Student: How can an antibody cover a site where greasy side chains lie among polar groups that must give up water? The target is mitochondrial Cx9C motif-containing protein 4 from Agaricomycetes, and the binder is an antibody Fv, numbered sequentially along each chain.

Target: MQKVVCQNEACALQGCLGKNTYSPEKCDEQMRRLYLCCQRMYDSNSNADSHPCPMPSVVDRWLKSHPPQGQKSSEISG

Starting design: VH: QITLKESGPTLVKPTQTLTLTCTFSGFSLNNVGIGVSWIRQPPGKALEWLALIFSMGYKRNNPSLKSRLTVTKDTSKNQVVLTMTNMDPVDTATYYCARLDHETIDYYWGQGTLVTVSS VL: DIQMTQSPSSLSTSVGDRVTITCRASQGIEDQLAWYQQKPGKAPKLLIYEASKLASGVASRFSGSGSGTDFTFTISSLQPEDVATYFCQQNYNGVITFGQGTKLEIK

Co-folded model of the target and the binder:
Amino acid sequence: MQKVVCQNEACALQGCLGKNTYSPEKCDEQMRRLYLCCQRMYDSNSNADSHPCPMPSVVDRWLKSHPPQGQKSSEISG
Amino acid sequence: QITLKESGPTLVKPTQTLTLTCTFSGFSLNNVGIGVSWIRQPPGKALEWLALIFSMGYKRNNPSLKSRLTVTKDTSKNQVVLTMTNMDPVDTATYYCARLDHETIDYYWGQGTLVTVSS
Amino acid sequence: DIQMTQSPSSLSTSVGDRVTITCRASQGIEDQLAWYQQKPGKAPKLLIYEASKLASGVASRFSGSGSGTDFTFTISSLQPEDVATYFCQQNYNGVITFGQGTKLEIK
Repeated sequence: MQKVVCQNEACALQGCLGKNTYSPEKCDEQMRRLYLCCQRMYDSNSNADSHPCPMPSVVDRWLKSHPPQGQKSSEISG
Repeated sequence: QITLKESGPTLVKPTQTLTLTCTFSGFSLNNVGIGVSWIRQPPGKALEWLALIFSMGYKRNNPSLKSRLTVTKDTSKNQVVLTMTNMDPVDTATYYCARLDHETIDYYWGQGTLVTVSS
Repeated sequence: DIQMTQSPSSLSTSVGDRVTITCRASQGIEDQLAWYQQKPGKAPKLLIYEASKLASGVASRFSGSGSGTDFTFTISSLQPEDVATYFCQQNYNGVITFGQGTKLEIK
């Protein structure tokens, strides 16, 4: 079980999704934690792969379009 | 094409254990946003949610039935298995498995299987 | 557990009429409510989620409203194909419960 990179983050996301069946956006923080974990994996080895992690381009796109709540105005995005 | 099919015994005696298998195609239980639920509907009555399982091990059982239910998966066979112990005539129902994609809010249900519990 | 009490239990009305069905939750569930349509011999079909959002491909005559404990489902103008049983479902605390259903018929 613990041999899958980002397993714990994936389980946390699934727990949140299970409690918010119709409001997946309430799980954006858990999705962000998973995708940051996936991004760290790809940064350390660009050929790495893990079951819960989508392609690097998907991870990057999602993270860019979903900045942390409460930091959107303070992040100087534009 | 996404499909799900419930299989198992259609007649069970009181106190026996029911084992139902959900076999699915058109998707894999390897996406973090995909879960499979078991739901039942007694004849003429409301639907009752039984259990949920996700690809990475998150599970949840209906707490009113918690000790009676076990849900497991075999991702390589595209199967989810429900086990329900100590069956009683009040457990007579049509049992459904359903796939939910929590990212797109898509539900796909199996056709259901009627399980009758009687002596 | 969060109990969902639905009313009416059955309803018979005419094509073109406005239909209203309600669900009450035994405790606050915010907007975590869905409405389903179930036709005889078929699995349920999701119509409304998050209290008021239309599911993909669902006709605009269907709508939902409410939050907290009191929720309403409306068909603005009943069509013949809308004959079905309708029920609500909540998933506020991760324990899913369903209303008992409203059987809708055409006079």

Tutor: It has to match both shape and hydrogen bonding across helices and loops. All structures and outcomes here are predictions, and real binding may differ.

Student: Heavy G33 only grazes target L17. What does G33L do?

Tutor: It is computed to be favorable and becomes the current lead. Leucine reaches target M31, while heavy V32 loses target L13 and L34. Burying nonpolar surface where glycine offers no side chain probably helps.

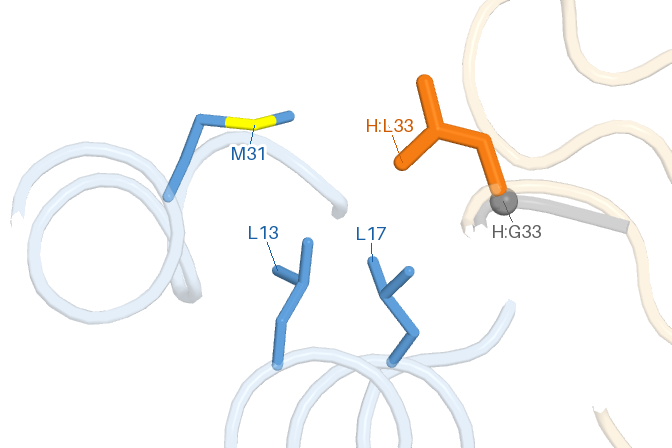
Heavy G33L near target L13, L17 and M31, with the old residue gray, the new orange and the target blue. Dashes in these pictures mark polar contacts in a single prediction; some don't hold up in repeat predictions, and the text doesn't count them.

Student: Heavy V32 rests against target P52 and has a backbone hydrogen bond to Q14. What about V32N?

Tutor: That is computed to be unfavorable. Asparagine adds hydrogen bonds to target Q14 and the P52 backbone, but these may not repay the cost of dehydrating an amide.

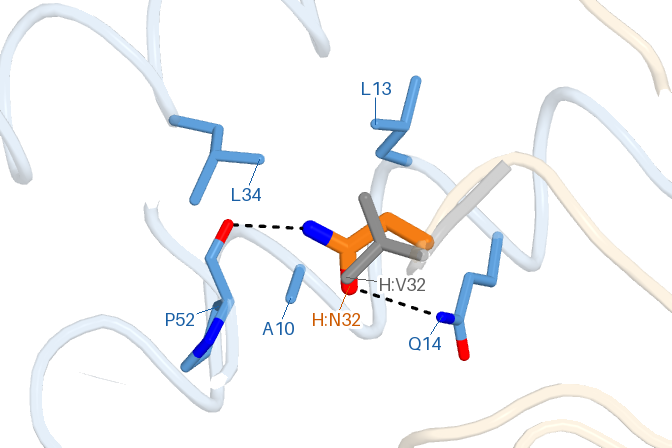
Heavy V32N beside target Q14 and P52.

Student: Heavy F54 lies against target Q14, L17 and G18. How does F54W fare?

Tutor: It is computed to be strongly unfavorable. No reliable pose emerges, so crowding by the larger ring is only a guess.

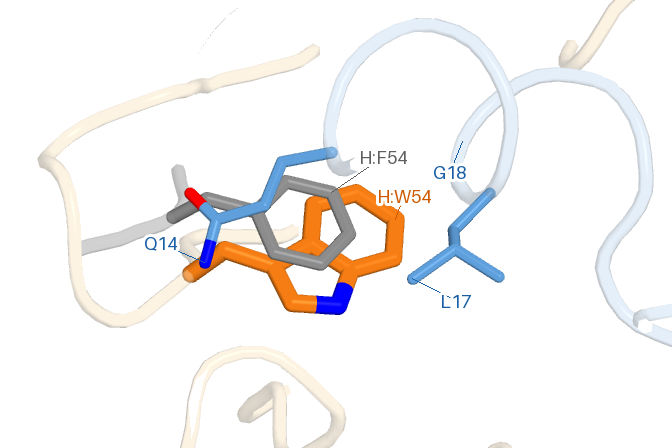
Heavy F54W with target Q14, L17 and G18.

Student: Back at heavy V32, beside target Q14 and P52, what about V32P?

Tutor: Proline is computed to be unfavorable. Both contacts survive, so they don't explain the result.

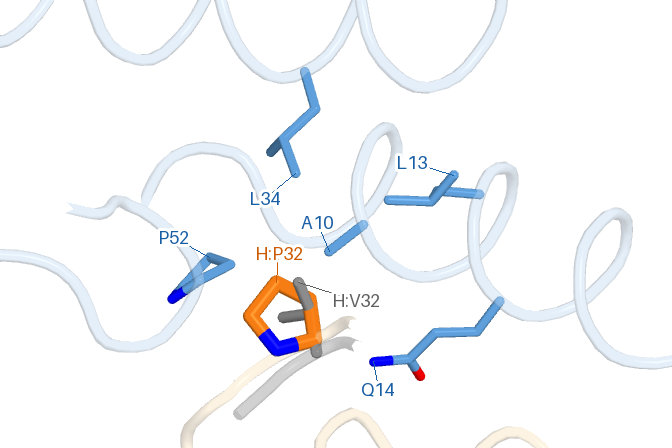
Heavy V32P near target Q14 and P52.

Student: Light G94 skims target G18 and K19. And G94N?

Tutor: The computed effect is unfavorable. Asparagine meets target K19, but heavy M56 loses target V4 and heavy I105 loses target Y22, suggesting a shifted fit.

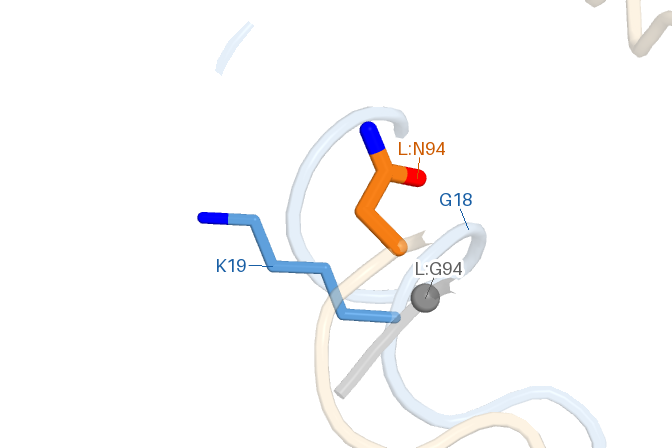
Light G94N beside target G18 and K19.

Student: Heavy M56 touches target V4, Q7 and Q14, and heavy I105 touches target Y22 and P24. What does M56E+I105M do?

Tutor: The pair is computed to be favorable and joins the current lead. Glutamate hydrogen-bonds to target Q7 and H51, while methionine keeps isoleucine's partners. Polar pairing or more adaptable packing could help, but neither mutation is isolated.

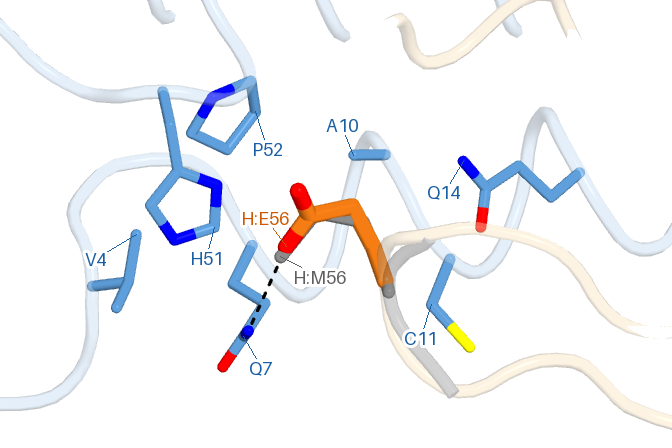
Heavy M56E among target Q7, Q14 and H51.

Student: Heavy N31 has no stable contact, and light D31 brushes target S23 and K26. What about heavy N31T + light D31N?

Tutor: Together they are computed to be unfavorable. Light N31 hydrogen-bonds to target S23 and heavy T31 finds no lasting partner, leaving the cause unclear.

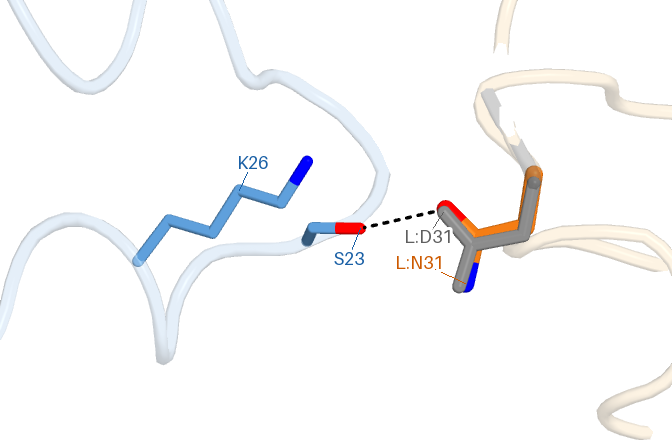
Light D31N near target S23 and K26.

Student: Heavy E56 bonds to target Q7 and H51, while heavy L100 now hardly reaches target T21. And E56Q+L100T?

Tutor: This design is computed to be strongly unfavorable. Glutamine loses those bonds, threonine makes no stable contact, and heavy R60 nears target K19, another positive charge. Either mutation could be responsible.

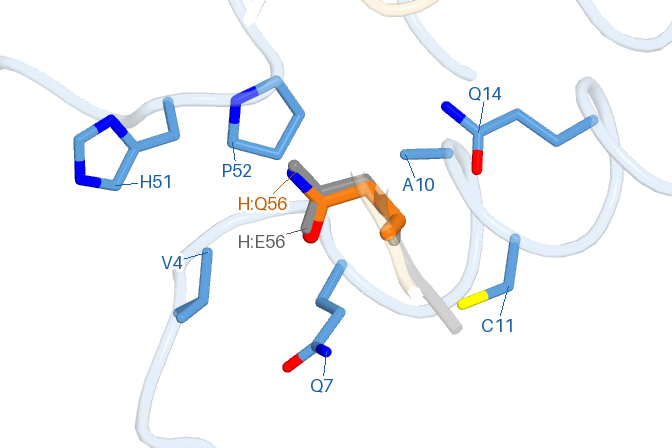
Heavy E56Q with target Q7, Q14 and H51.

Student: Heavy V32 meets target Q14 and P52, and heavy H102 meets target L17 and T21. How does V32P+H102Y do?

Tutor: It is computed to be unfavorable, although those contacts persist. Proline is already a setback alone, so tyrosine's effect is unknown.

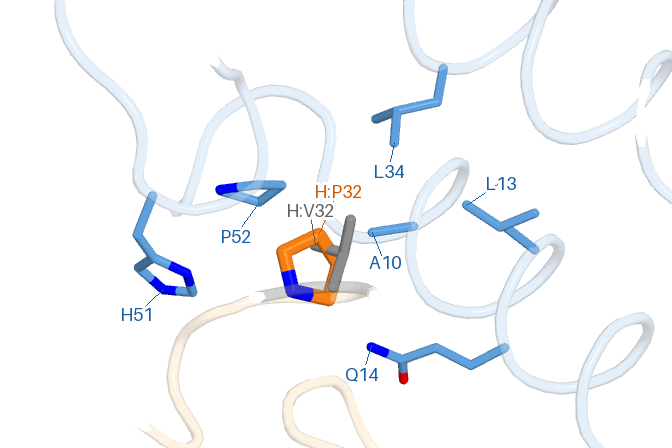
Heavy V32P beside target Q14, H51 and P52.

Student: What if heavy E56, the partner of target Q7 and H51, changes alone through E56L?

Tutor: Against the current lead, that is computed to be strongly unfavorable. Leucine touches target A10, C11 and Q14 without glutamate's side-chain hydrogen bonds, and heavy R60 again approaches target K19. Both changes may matter in this particular setting.

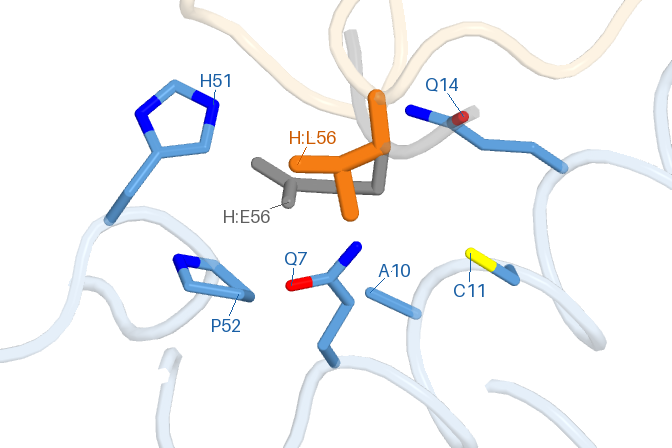
Heavy E56L near target A10, C11 and Q14.

Student: Light E30 forms a salt bridge with target K26. What does E30S do?

Tutor: It is computed to be neutral, so glutamate stays. Serine scarcely reaches the lysine; perhaps competition from water makes the bridge worth little.

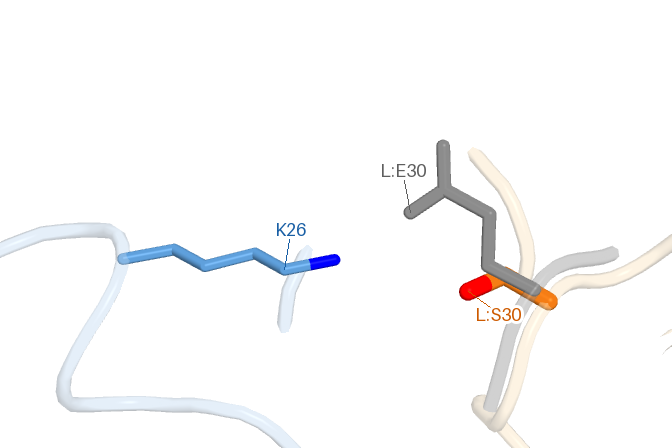
Light E30S beside target K26.

Student: Heavy Y107 makes only glancing contact with target Y22. And Y107E?

Tutor: This mutation is computed to be favorable and enters the current lead. Glutamate hydrogen-bonds to target Y22, which gains heavy L100 as a neighbor while losing light A34 and Q89. Heavy H102 also bonds to the backbone of target T21. A carboxylate plausibly suits the tyrosine hydroxyl and helps the loop settle.

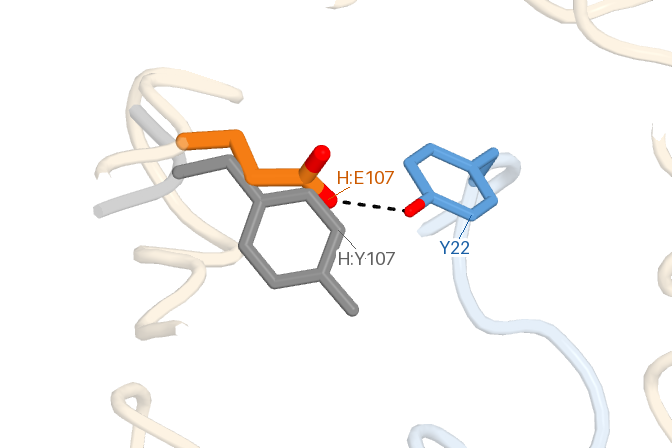
Heavy Y107E with target Y22.

Student: Light N91 now leans on target Y22. What about N91L?

Tutor: Leucine is computed to be unfavorable. It touches target T21 as well as Y22, but heavy H102 loses its bond to the target backbone, possibly a poor trade.

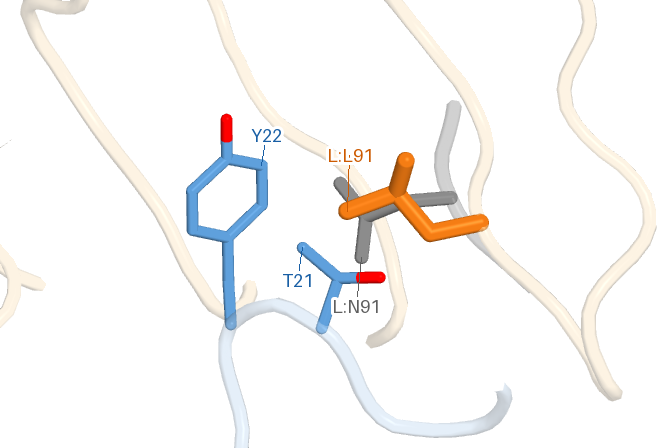
Light N91L near target T21 and Y22.

Student: Heavy L33 contacts target M31, and heavy E56 still bonds to target Q7 and H51. How does L33F+E56F fare?

Tutor: The computed outcome is essentially unchanged, and neither is kept. Heavy F33 adds target L17, while heavy F56 spreads over a patch including target V4, H51 and P52. Packing may offset the lost hydrogen bonds, or the mutations may cancel.

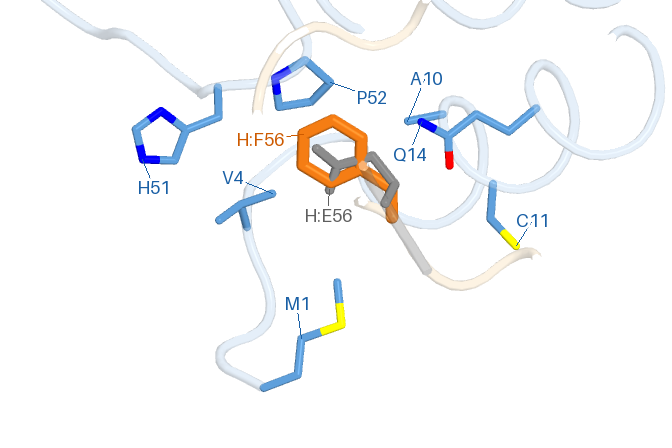
Heavy E56F among target V4, Q14, H51 and P52.

Student: Heavy S55 hydrogen-bonds to target Q14. And S55D?

Tutor: It is computed to be unfavorable. Aspartate keeps that bond, but heavy E56 loses its hold on target Q7 and A10 and its backbone bond to Q14. Adjacent negative charges may distort the loop.

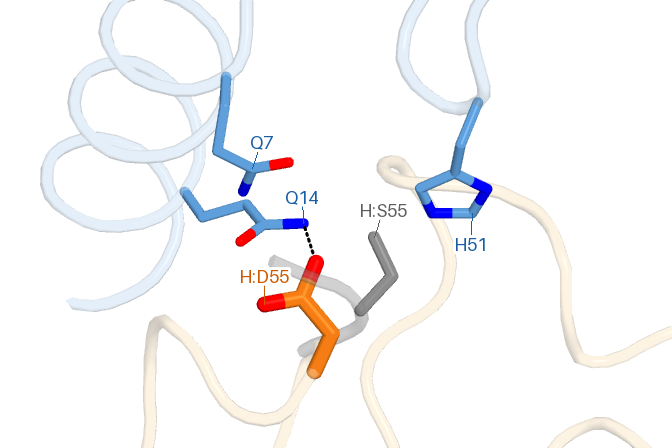
Heavy S55D with target Q7, Q14 and H51.

Student: With heavy E107 present, what does heavy E56L do, again replacing the partner of target Q7 and H51?

Tutor: Here it is computed to be neutral, and glutamate remains. Leucine touches target A10, C11 and Q14 as before, but no new approach of heavy R60 to target K19 appears. Glutamate's value seems to depend on the surrounding interface.

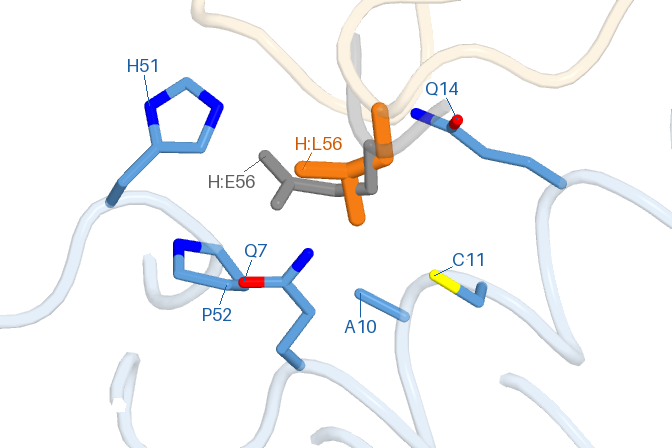
Heavy E56L beside target Q7, A10, C11 and Q14.

Student: Heavy H102 touches target L17 and T21 and bonds to the latter's backbone. What about H102F?

Tutor: The swap is computed to be unfavorable. Phenylalanine keeps the packing but cannot form that hydrogen bond, a likely cost, and heavy L100 slips off target T21.

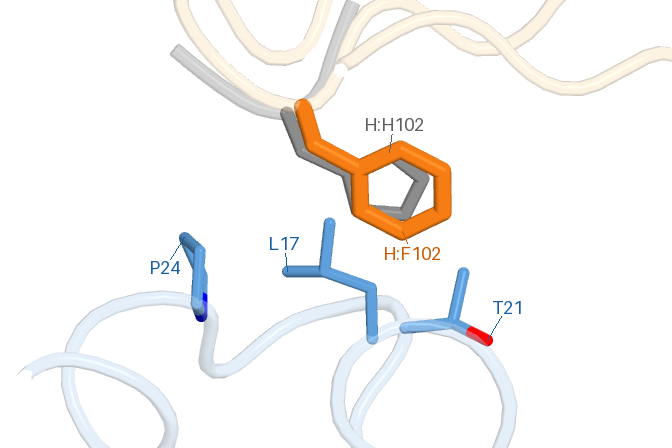
Heavy H102F near target L17, T21 and P24.

Student: Heavy V32 contacts target Q14 and P52, and heavy M105 covers target Y22 and P24. And V32Y+M105T?

Tutor: That combination is computed to be strongly unfavorable. Tyrosine adds target L13, M31, L34 and Y35, whereas threonine has no lasting contact. Uncovering target Y22 and P24 may outweigh those gains, or the bulky ring may strain the fit.

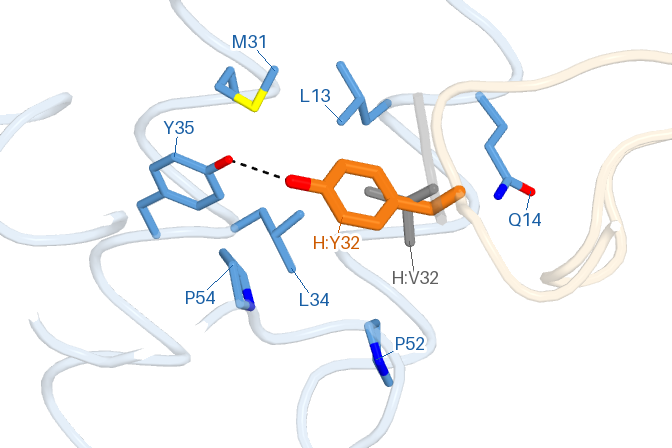
Heavy V32Y among target L13, M31, L34 and Y35.

Student: Which design is best overall?

Tutor: Heavy G33L+M56E+I105M+Y107E, with the light chain unchanged, is computed to be far more favorable than the start. Confidence in its interface is moderate.

Final design: VH: QITLKESGPTLVKPTQTLTLTCTFSGFSLNNVLIGVSWIRQPPGKALEWLALIFSEGYKRNNPSLKSRLTVTKDTSKNQVVLTMTNMDPVDTATYYCARLDHETMDEYWGQGTLVTVSS VL: DIQMTQSPSSLSTSVGDRVTITCRASQGIEDQLAWYQQKPGKAPKLLIYEASKLASGVASRFSGSGSGTDFTFTISSLQPEDVATYFCQQNYNGVITFGQGTKLEIK

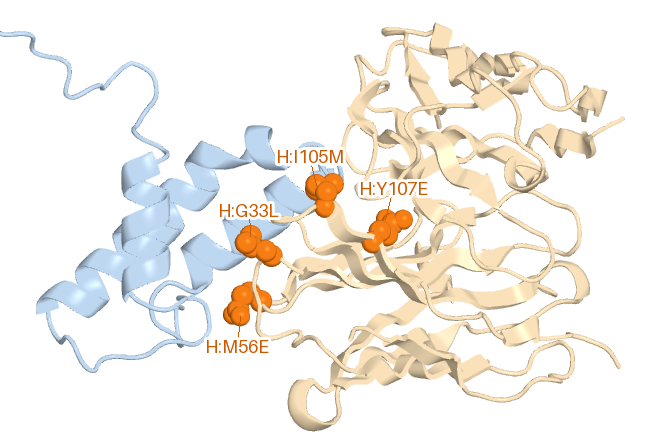
The final complex, with the target pale blue, the binder pale orange and the mutated side chains as orange spheres.

Student: What does this target want from a binder?

Tutor: The predictions favor enclosing target Y22, with an acceptor at heavy 107, a hydrogen bond from light Y36, and packing from heavy L100 and M105 and light L46 and Y49. Nearby, they favor histidine at heavy 102, a ring that can bond to the target backbone.

Along the helices, they favor a nonpolar side chain at heavy 33 for target M31, with heavy V32, F54 and S55 around target Q14. Glutamate suits heavy 56, though leucine is tolerated once heavy E107 is present.

They disfavor tryptophan at heavy 54, asparagine or proline at heavy 32, aspartate at heavy 55 beside E56, leucine at light 91 and asparagine at light 94. An added contact is no assurance of better predicted binding, especially when neighboring contacts are lost.